Designing a minibinder against a D-aminopeptidase

The starting design was a 63-residue minibinder: MRYRGHSDRDYARFVSMQRPFVDDDGHIYFVGIEFIGRDSDLSEEEVIRRVKRVLRRFLREYR

Its target was a D-aminopeptidase from an Acidimicrobiaceae bacterium: MITMGYKAGVGTAARFIDGLGTVGVLLLCNFGDRRSMRIAGVNVGRHLDDGAIPVAPTLDTGGSCLGVVMTDVSLDARQLARVARRVGLGLARVGSVAHHGSGDIFCAVSTTNRLPRNASGRVTVELVADGSLDAVFTAVVDATEEAVCNALFVADTVTGVDGHIAPGLPVDRVLALIDAPAMGTGRARRRG

Predicted structure:
């Protein structure tokens, strides 16, 4: 998988929401461009696009993302669709714009309301009120951002079946860029 | 062919779906699905198949 111009594995992260439950995010993504990549609020990608590391040849003509939210928060399908939509906001934090040619599938499932297959008559489910969904949305967005970073930071450089190179993230360069005071604040500096 | 204000095949679509998922043990789960894409060959049925495949693979590990 290629994410933001680098080799990426399956991305996962989770959040605990006090009083509600746990939200997990799993990402299977081939999307984004290197120049737009953001980590920890810093546009590191603009400084990594110097030609030293080859970019995979599939730059966004057919990118896709499959994002899965799994939670034990008691939600129905309508609420889960709203939760699934928030994965895209998390991807935006890392530099995704869902380019015109992208295809994104987001889904959310709750493990708490497991219904009997052959139930008849009435069933009872417990659901959180919609007013509690903001905490779940926040958890999804934060977990999605972290899941992308986790997938990028662990990946190694590979050569594909046709000889194309899928480079691993240059972690030391990224960490140096994140630690520089001017990169994360938008303050003026003499480099662009 | 569909006849809307613009062609489905040429433009990105937002599709929101609510579906049951039945695991191998017969339990029924609520699932919300959001699809945003230009892939004109990717039908709602194909989106659902991909969601079911990934849920079947990973949902057991998460429980």
């Amino acid at each position: 998988m290629i994410t933001m111009g680098y080799k990426a594995g399956v991305g996962t992260a989770a959040r605990f929401i006090d009083g509600l439950g746990t939200v997990g995010v799993l990402l299977l993504c081939n999307f984004g461009d290197r120049r737009s990549m953001r980590i920890a609020g810093v546009n590191v990608g603009r400084h990594l696009d110097d030609g030293a590391i080859p970019v995979a040849p599939t730059l966004d003509t057919g990118g896709s993302c499959l994002g899965v939210v799994m939670t034990d928060v008691s939600l129905d399908a309508r609420q889960l669709a709203r939760v699934a939509r928030r994965v895209g906001l998390g991807l935006a934090r890392v530099g995704s714009v869902a380019h015109h040619g992208s295809g994104d599938i987001f889904c959310a499932v709750s493990t708490t309301n497991r219904l009997p297959r052959n139930a008849s008559g009435r069933v009872t489910v417990e659901l959180v009120a919609d007013g509690s969904l903001d905490a779940v949305f926040t958890a999804v967005v934060d977990a999605t951002e972290e899941a992308v970073c986790n997938a990028l930071f662990v990946a190694d450089t590979v050569t594909g079946v046709d000889g194309h190179i899928a480079p691993g993230l240059p972690v030391d360069r990224v960490l140096a860029l994140i630690d520089a005071p001017a990169m994360g604040t938008g303050r003026a500096r003499r480099r662009g | 062919m569909r006849y809307r204000g613009h062609s489905d095949r040429d433009y990105a679509r937002f599709v929101s779906m609510q579906r049951p998922f039945v695991d191998d043990d017969g339990h029924i789960y609520f699932v919300g699905i959001e699809f945003i894409g230009r892939d004109s060959d990717l039908s709602e049925e194909e989106v659902i198949r991909r969601v079911k495949r990934v849920l079947r693979r990973f949902l057991r590990e998460y429980r």

The binder's second strand ran along the target, with I28, G32, E34 and I36 making backbone hydrogen bonds to target L115, A108, F106 and D104, respectively. Its helix covered a hydrophobic surface that included target L26, V68, M70 and I105, while its first strand met target helix residues A77, R78 and R85. All structures and outcomes were computed rather than measured, with each effect judged by comparing predicted interfaces.

1. The first mutant combined I28N, Y29T, I36F and L59R. Binder I28 had touched target L115 and R117, Y29 had met V109, T111 and R114, I36 had paired with D104, and L59 had grazed M70. It underperformed the start badly in silico. No reliable placement emerged, so contacts could not explain the result.

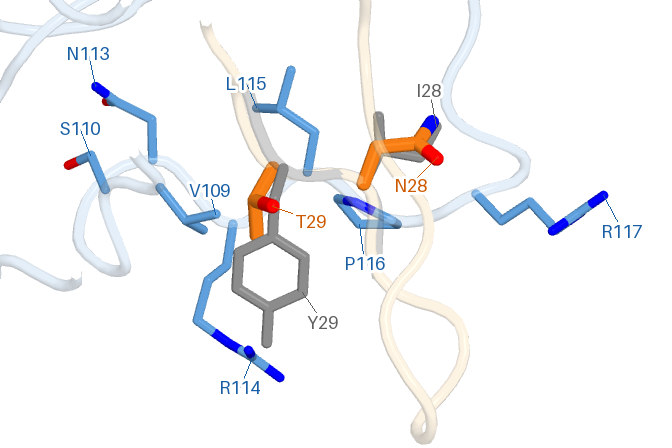
I28N and Y29T near target V109, R114, L115 and R117, with old side chains gray, new ones orange and target residues blue. Each close-up shows one of several predicted models, with close polar atoms joined by dashes; some don't hold up in repeat predictions, and the text doesn't count them.

2. Next came S7R, S16T, Q18E and H27Y. Binder S7 had lacked steady contact, S16 had grazed target A81, Q18 had met A77 and R78, and H27 had touched R114. This mutant outperformed the start in silico, and all four mutations were kept. T16 hydrogen-bonded to target R85, Y27 also reached P116, and E18 put a negative charge beside R78. Any of these might have contributed.

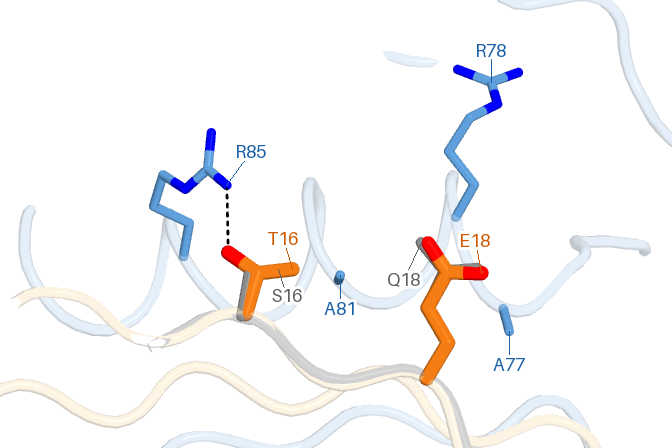
Q18E and S16T beside target A77, R78, A81 and R85.

3. Y11K and E44D changed a loop and a helix residue, neither in steady contact with the target. The pair was expected to help and was carried forward. Neither new residue made steady contact, leaving the cause unclear, although binder R38 gained a hydrogen bond to target H100.

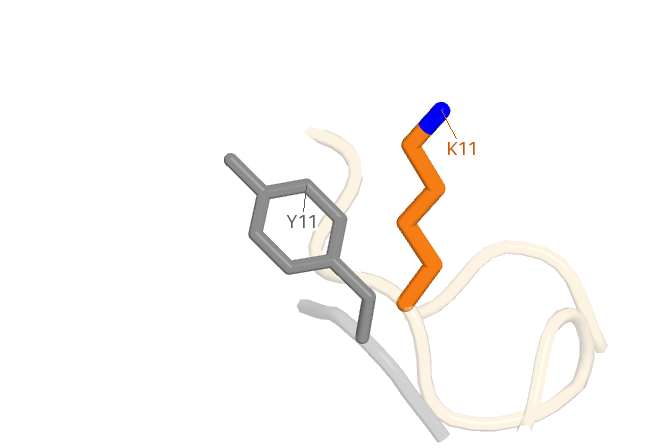
Y11K, with no target residue close enough to draw.

4. V51M and F58R replaced helix residues resting on target C107 and L26. Against the best design so far, the mutant underperformed by a wide margin in silico. M51 additionally reached target I105, and R58 reached M70. Placing a charge among hydrophobic side chains may have outweighed the added contact.

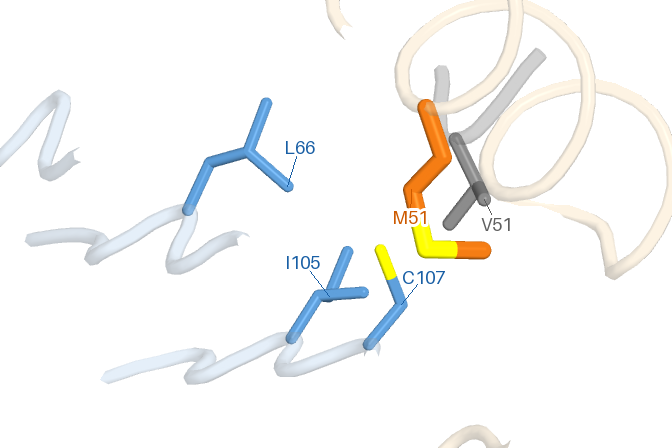
V51M beside target L66, I105 and C107.

5. F35H and F58M replaced rings lying against target G103 and I105, and against L26, respectively. Together they were expected to hurt greatly. M58 spread onto target V68 and M70, but H35 only brushed D104 and I105, and binder L42 and R50 lost I105. The more polar histidine probably covered that patch poorly.

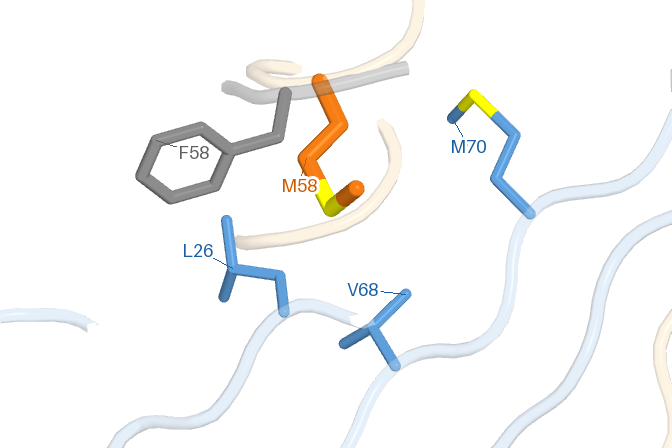
F58M with target L26, V68 and M70.

6. This mutant carried D10E, Y29F, F58Y and R63V. Binder D10 had touched target H100, Y29 had hydrogen-bonded to R114, F58 had met L26, and R63 had met T111. In silico, it underperformed severely. E10 and V63 made no steady contact, F29 lost the hydrogen bond and target V109, and Y58 moved to target V10. The cost may have been shared among these changes.

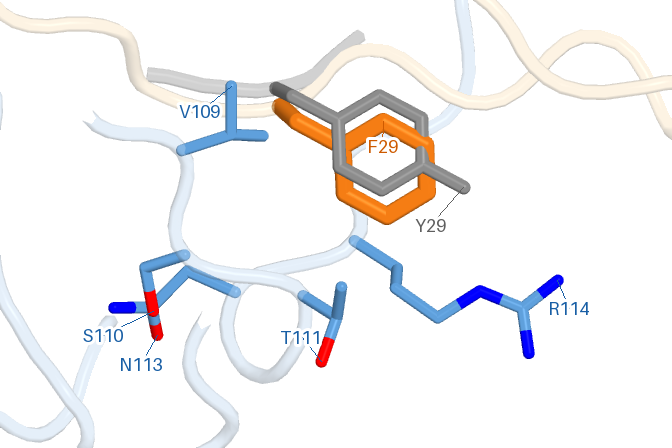
Y29F near target V109, T111 and R114.

7. I28V and Y29F trimmed strand residues touching target R117 and R114, respectively. The mutations were expected to hurt substantially. V28 kept its backbone bond, and F29 kept its neighbours but could not hydrogen-bond to R114. The tyrosine hydroxyl may therefore have mattered, though its loss was not tested alone.

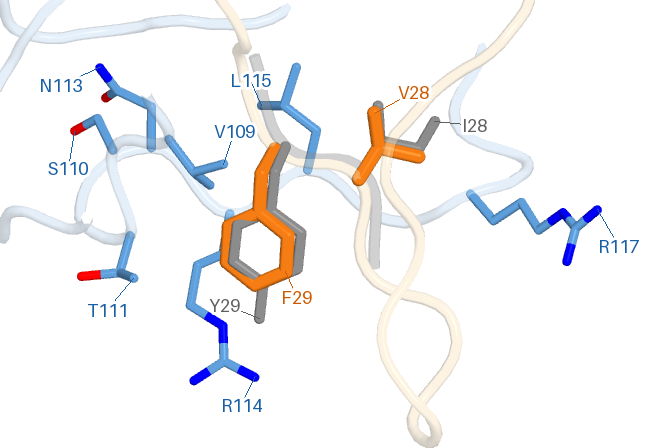
Y29F and I28V beside target V109, T111, R114, L115 and R117.

8. Y27W was paired with F35H. Binder Y27 had rested on target R114 and P116, and F35 on G103 and I105. The mutant underperformed heavily in silico. W27 added target L115, but H35 again made only glancing contact and binder L42 again lost I105, suggesting that this site preferred a hydrophobic ring.

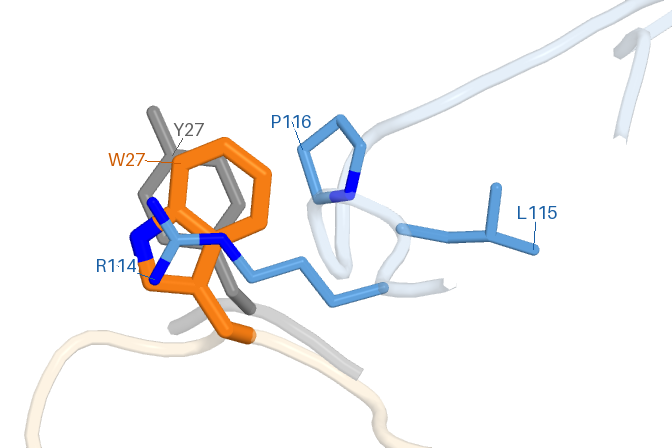
Y27W against target R114, L115 and P116.

9. Y27M and F58W altered the ring on target R114 and P116 and the ring on L26. These mutations were expected to hurt. M27 added target L115, and W58 added V68 and M70, so the contacts offered no clear explanation. Touching more residues need not mean fitting better.

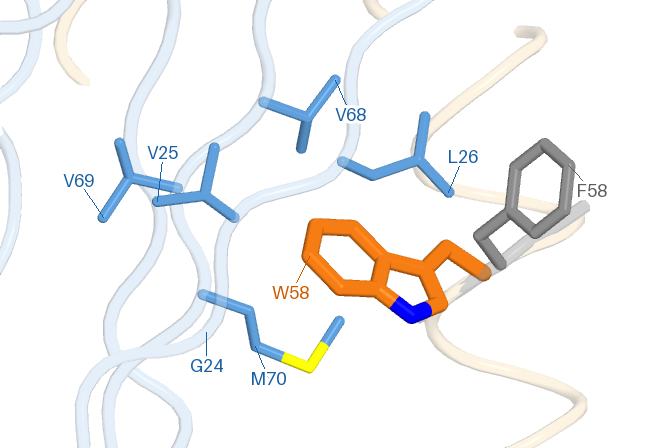
F58W near target L26, V68 and M70.

10. E18Q restored the original glutamine beside target A77 and R78, while Y29N replaced the ring spanning V109, T111 and R114. The mutant underperformed sharply in silico and could not be placed reliably. As in the first mutant, losing the large ring at position 29 was a plausible cause.

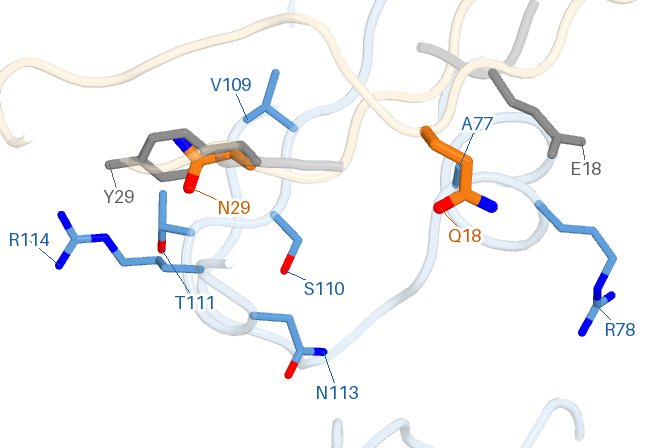
Y29N and E18Q with target A77, R78, V109, T111 and R114.

11. I36E and Y62L came next. Binder I36 had leaned on target F106, while Y62 had touched M70, T71 and T111 and hydrogen-bonded to the backbones of T22 and M70. The pair was expected to hurt. E36 kept its backbone bond but lost F106, and L62 retained only a contact with M70. Either loss could have contributed.

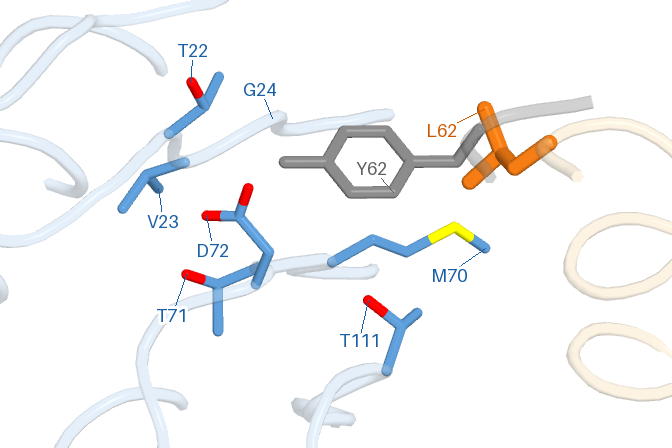
Y62L near target T22, M70, T71 and T111.

12. I28L and F58M made hydrophobic swaps at residues touching target R117 and L26. In silico, the mutant underperformed the best design so far. L28 preserved its contacts, and M58 added target V68 and M70. The contacts left this unexplained, although leucine generally favors strands less than isoleucine does.

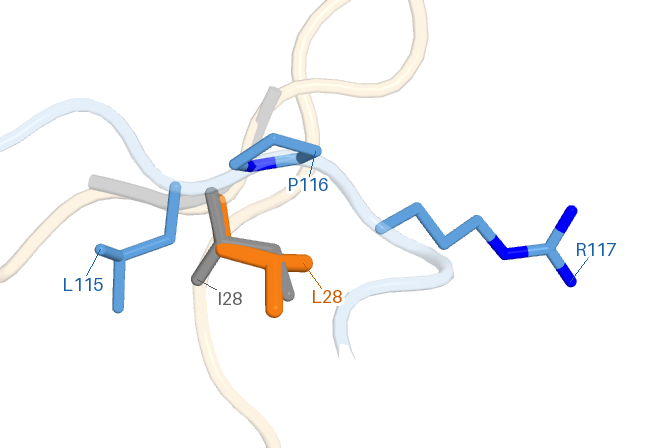
I28L beside target L115, P116 and R117.

13. G26D accompanied E34Q. Binder G26 had paired with the backbone of target R117, and E34 had lain against R85. The combination was expected to hurt considerably. Both positions kept their backbone bonds, but the binder shifted and E18 left target A77 and R78. Losing either glycine's flexibility or the charge beside R85 might have been responsible.

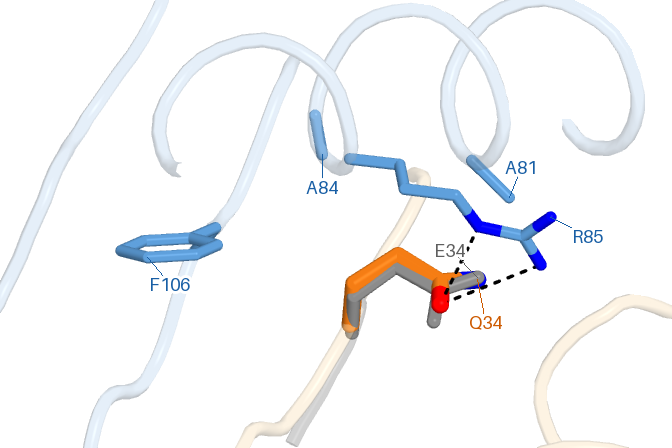
E34Q with target A81, A84, R85 and F106.

14. Y27I, I33M, E34A and V54S were made together. Binder Y27 had met target R114 and P116, I33 had skimmed I105 and nearby residues, E34 had met R85, and V54 had covered L66 and V68. The mutant underperformed drastically in silico. Its placement was uncertain, though shrinking several interface side chains plausibly removed support.

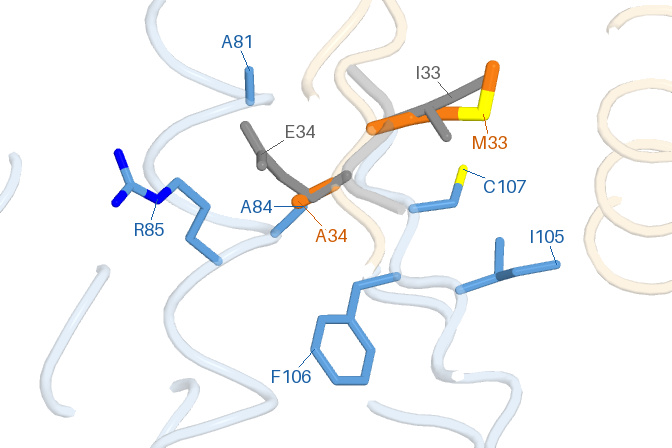
E34A and I33M near target A81, R85, I105, F106 and C107.

15. F58Y and L59N added polar groups where the helix had touched target L26 and M70. They were expected to hurt. The binder shifted, Y58 also reached target V10 and T12, and N59 had no steady contact. This face of the helix probably suited nonpolar side chains better.

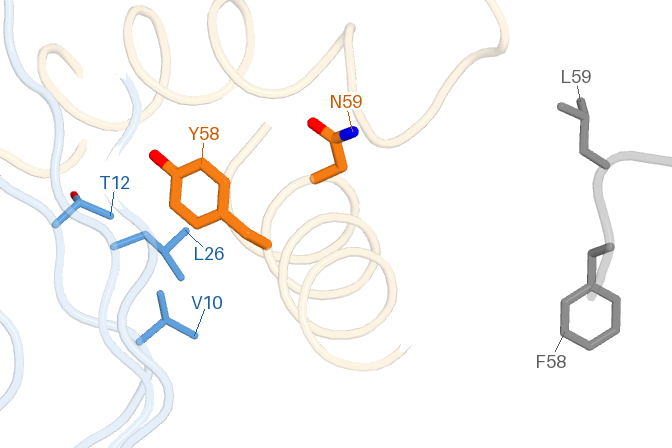
F58Y and L59N with target V10, T12 and L26, the old binder overlaid on the new pose.

16. M17R and E34Q were combined with I36E and Y62L. Binder M17 had lacked steady contact, while E34, I36 and Y62 had touched target R85, F106 and M70, respectively. The mutant underperformed greatly in silico, more than I36E and Y62L alone. E36 and L62 repeated their earlier losses. Because R17 made no steady contact, neutralizing position 34 was the likelier extra cost.

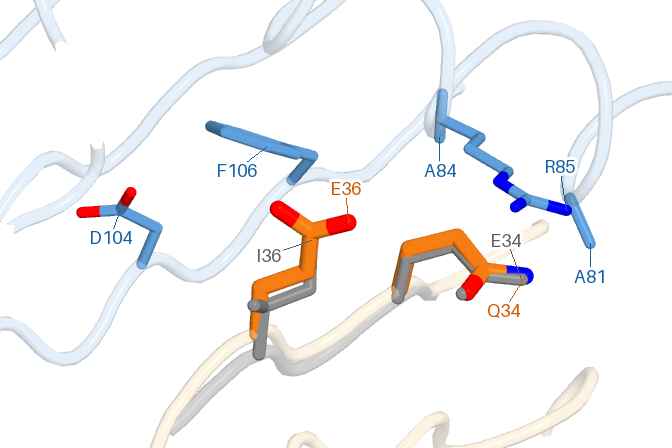
E34Q and I36E beside target A84, R85, D104 and F106.

17. G26D was tried with F30Y. Binder G26 had paired with target R117, and F30 had nestled among D76, A77, N113 and L115. The mutations were expected to hurt. Y30 lost L115, and the binder shifted, drawing E18 off target A77 and R78. Both G26D mutants moved, hinting that glycine helped set the pose.

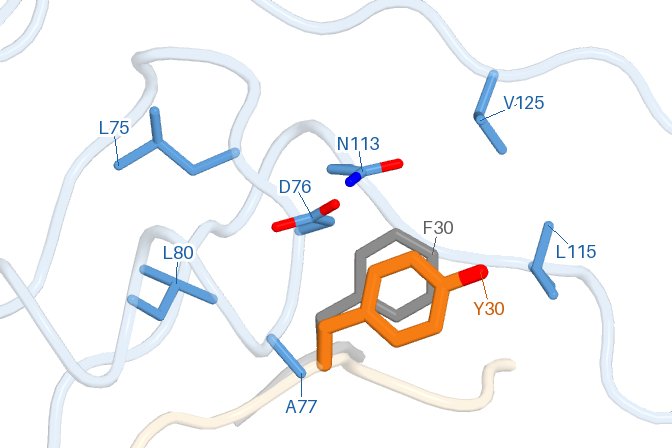
F30Y among target D76, A77, N113, L115 and V125.

18. D8R and P20L changed a loop and a first-strand residue, neither with steady target contact. The mutant outperformed the best design so far in silico and replaced it. Neither new residue engaged the target steadily. Binder I28 gained side-chain contact with target L115 as F30 lost it, and R38 lost its bond to H100. These changes did not explain the gain, though removing proline may have made the strand more regular.

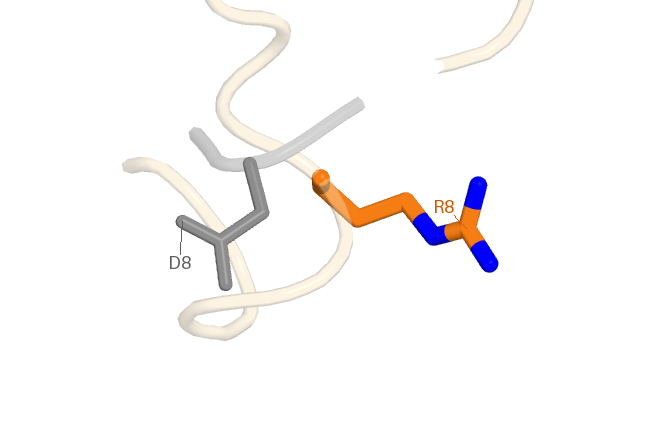
D8R, with the old binder overlaid on the new pose and no target residue near enough to draw.

The best design overall carried S7R, D8R, Y11K, S16T, Q18E, P20L, H27Y and E44D. It far outperformed the start in silico and had a confidently predicted interface.

Its sequence was: MRYRGHRRRDKARFVTMERLFVDDDGYIYFVGIEFIGRDSDLSDEEVIRRVKRVLRRFLREYR

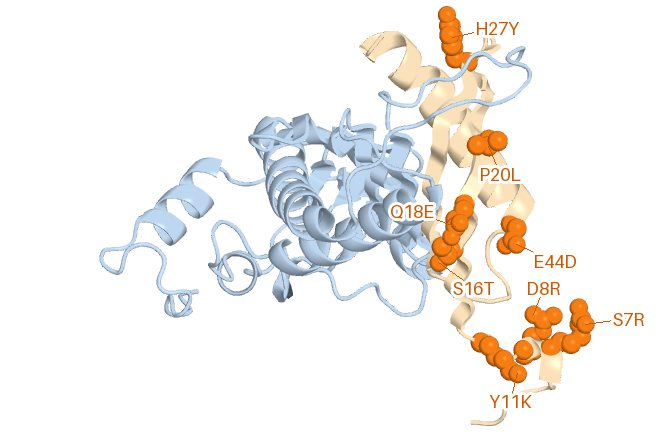
The final complex, with the target pale blue, the binder pale orange and side chains that differ from the start as orange spheres.

The predictions favored a binder strand paired with the target backbone through G26, I28, G32, E34 and I36. Along it, they favored aromatic rings: Y27 on target R114 and P116, Y29 across V109, T111 and R114, F30 by D76 and A77, and F35 on I105. Binder glutamates E18 and E34 appeared to suit target R78 and R85. On the helix, nonpolar V51, V54, F58 and L59 and aromatic Y62 covered the target's hydrophobic surface.

Because mutations always came in groups, these individual preferences remained inferences. The predictions argued against small polar residues or phenylalanine at 29, histidine at 35, a neutral residue at 34, aspartate at 26, and replacing F58 or adding polarity to the helix's contact face. They favored preserving this core while varying its edges and the positions outside it.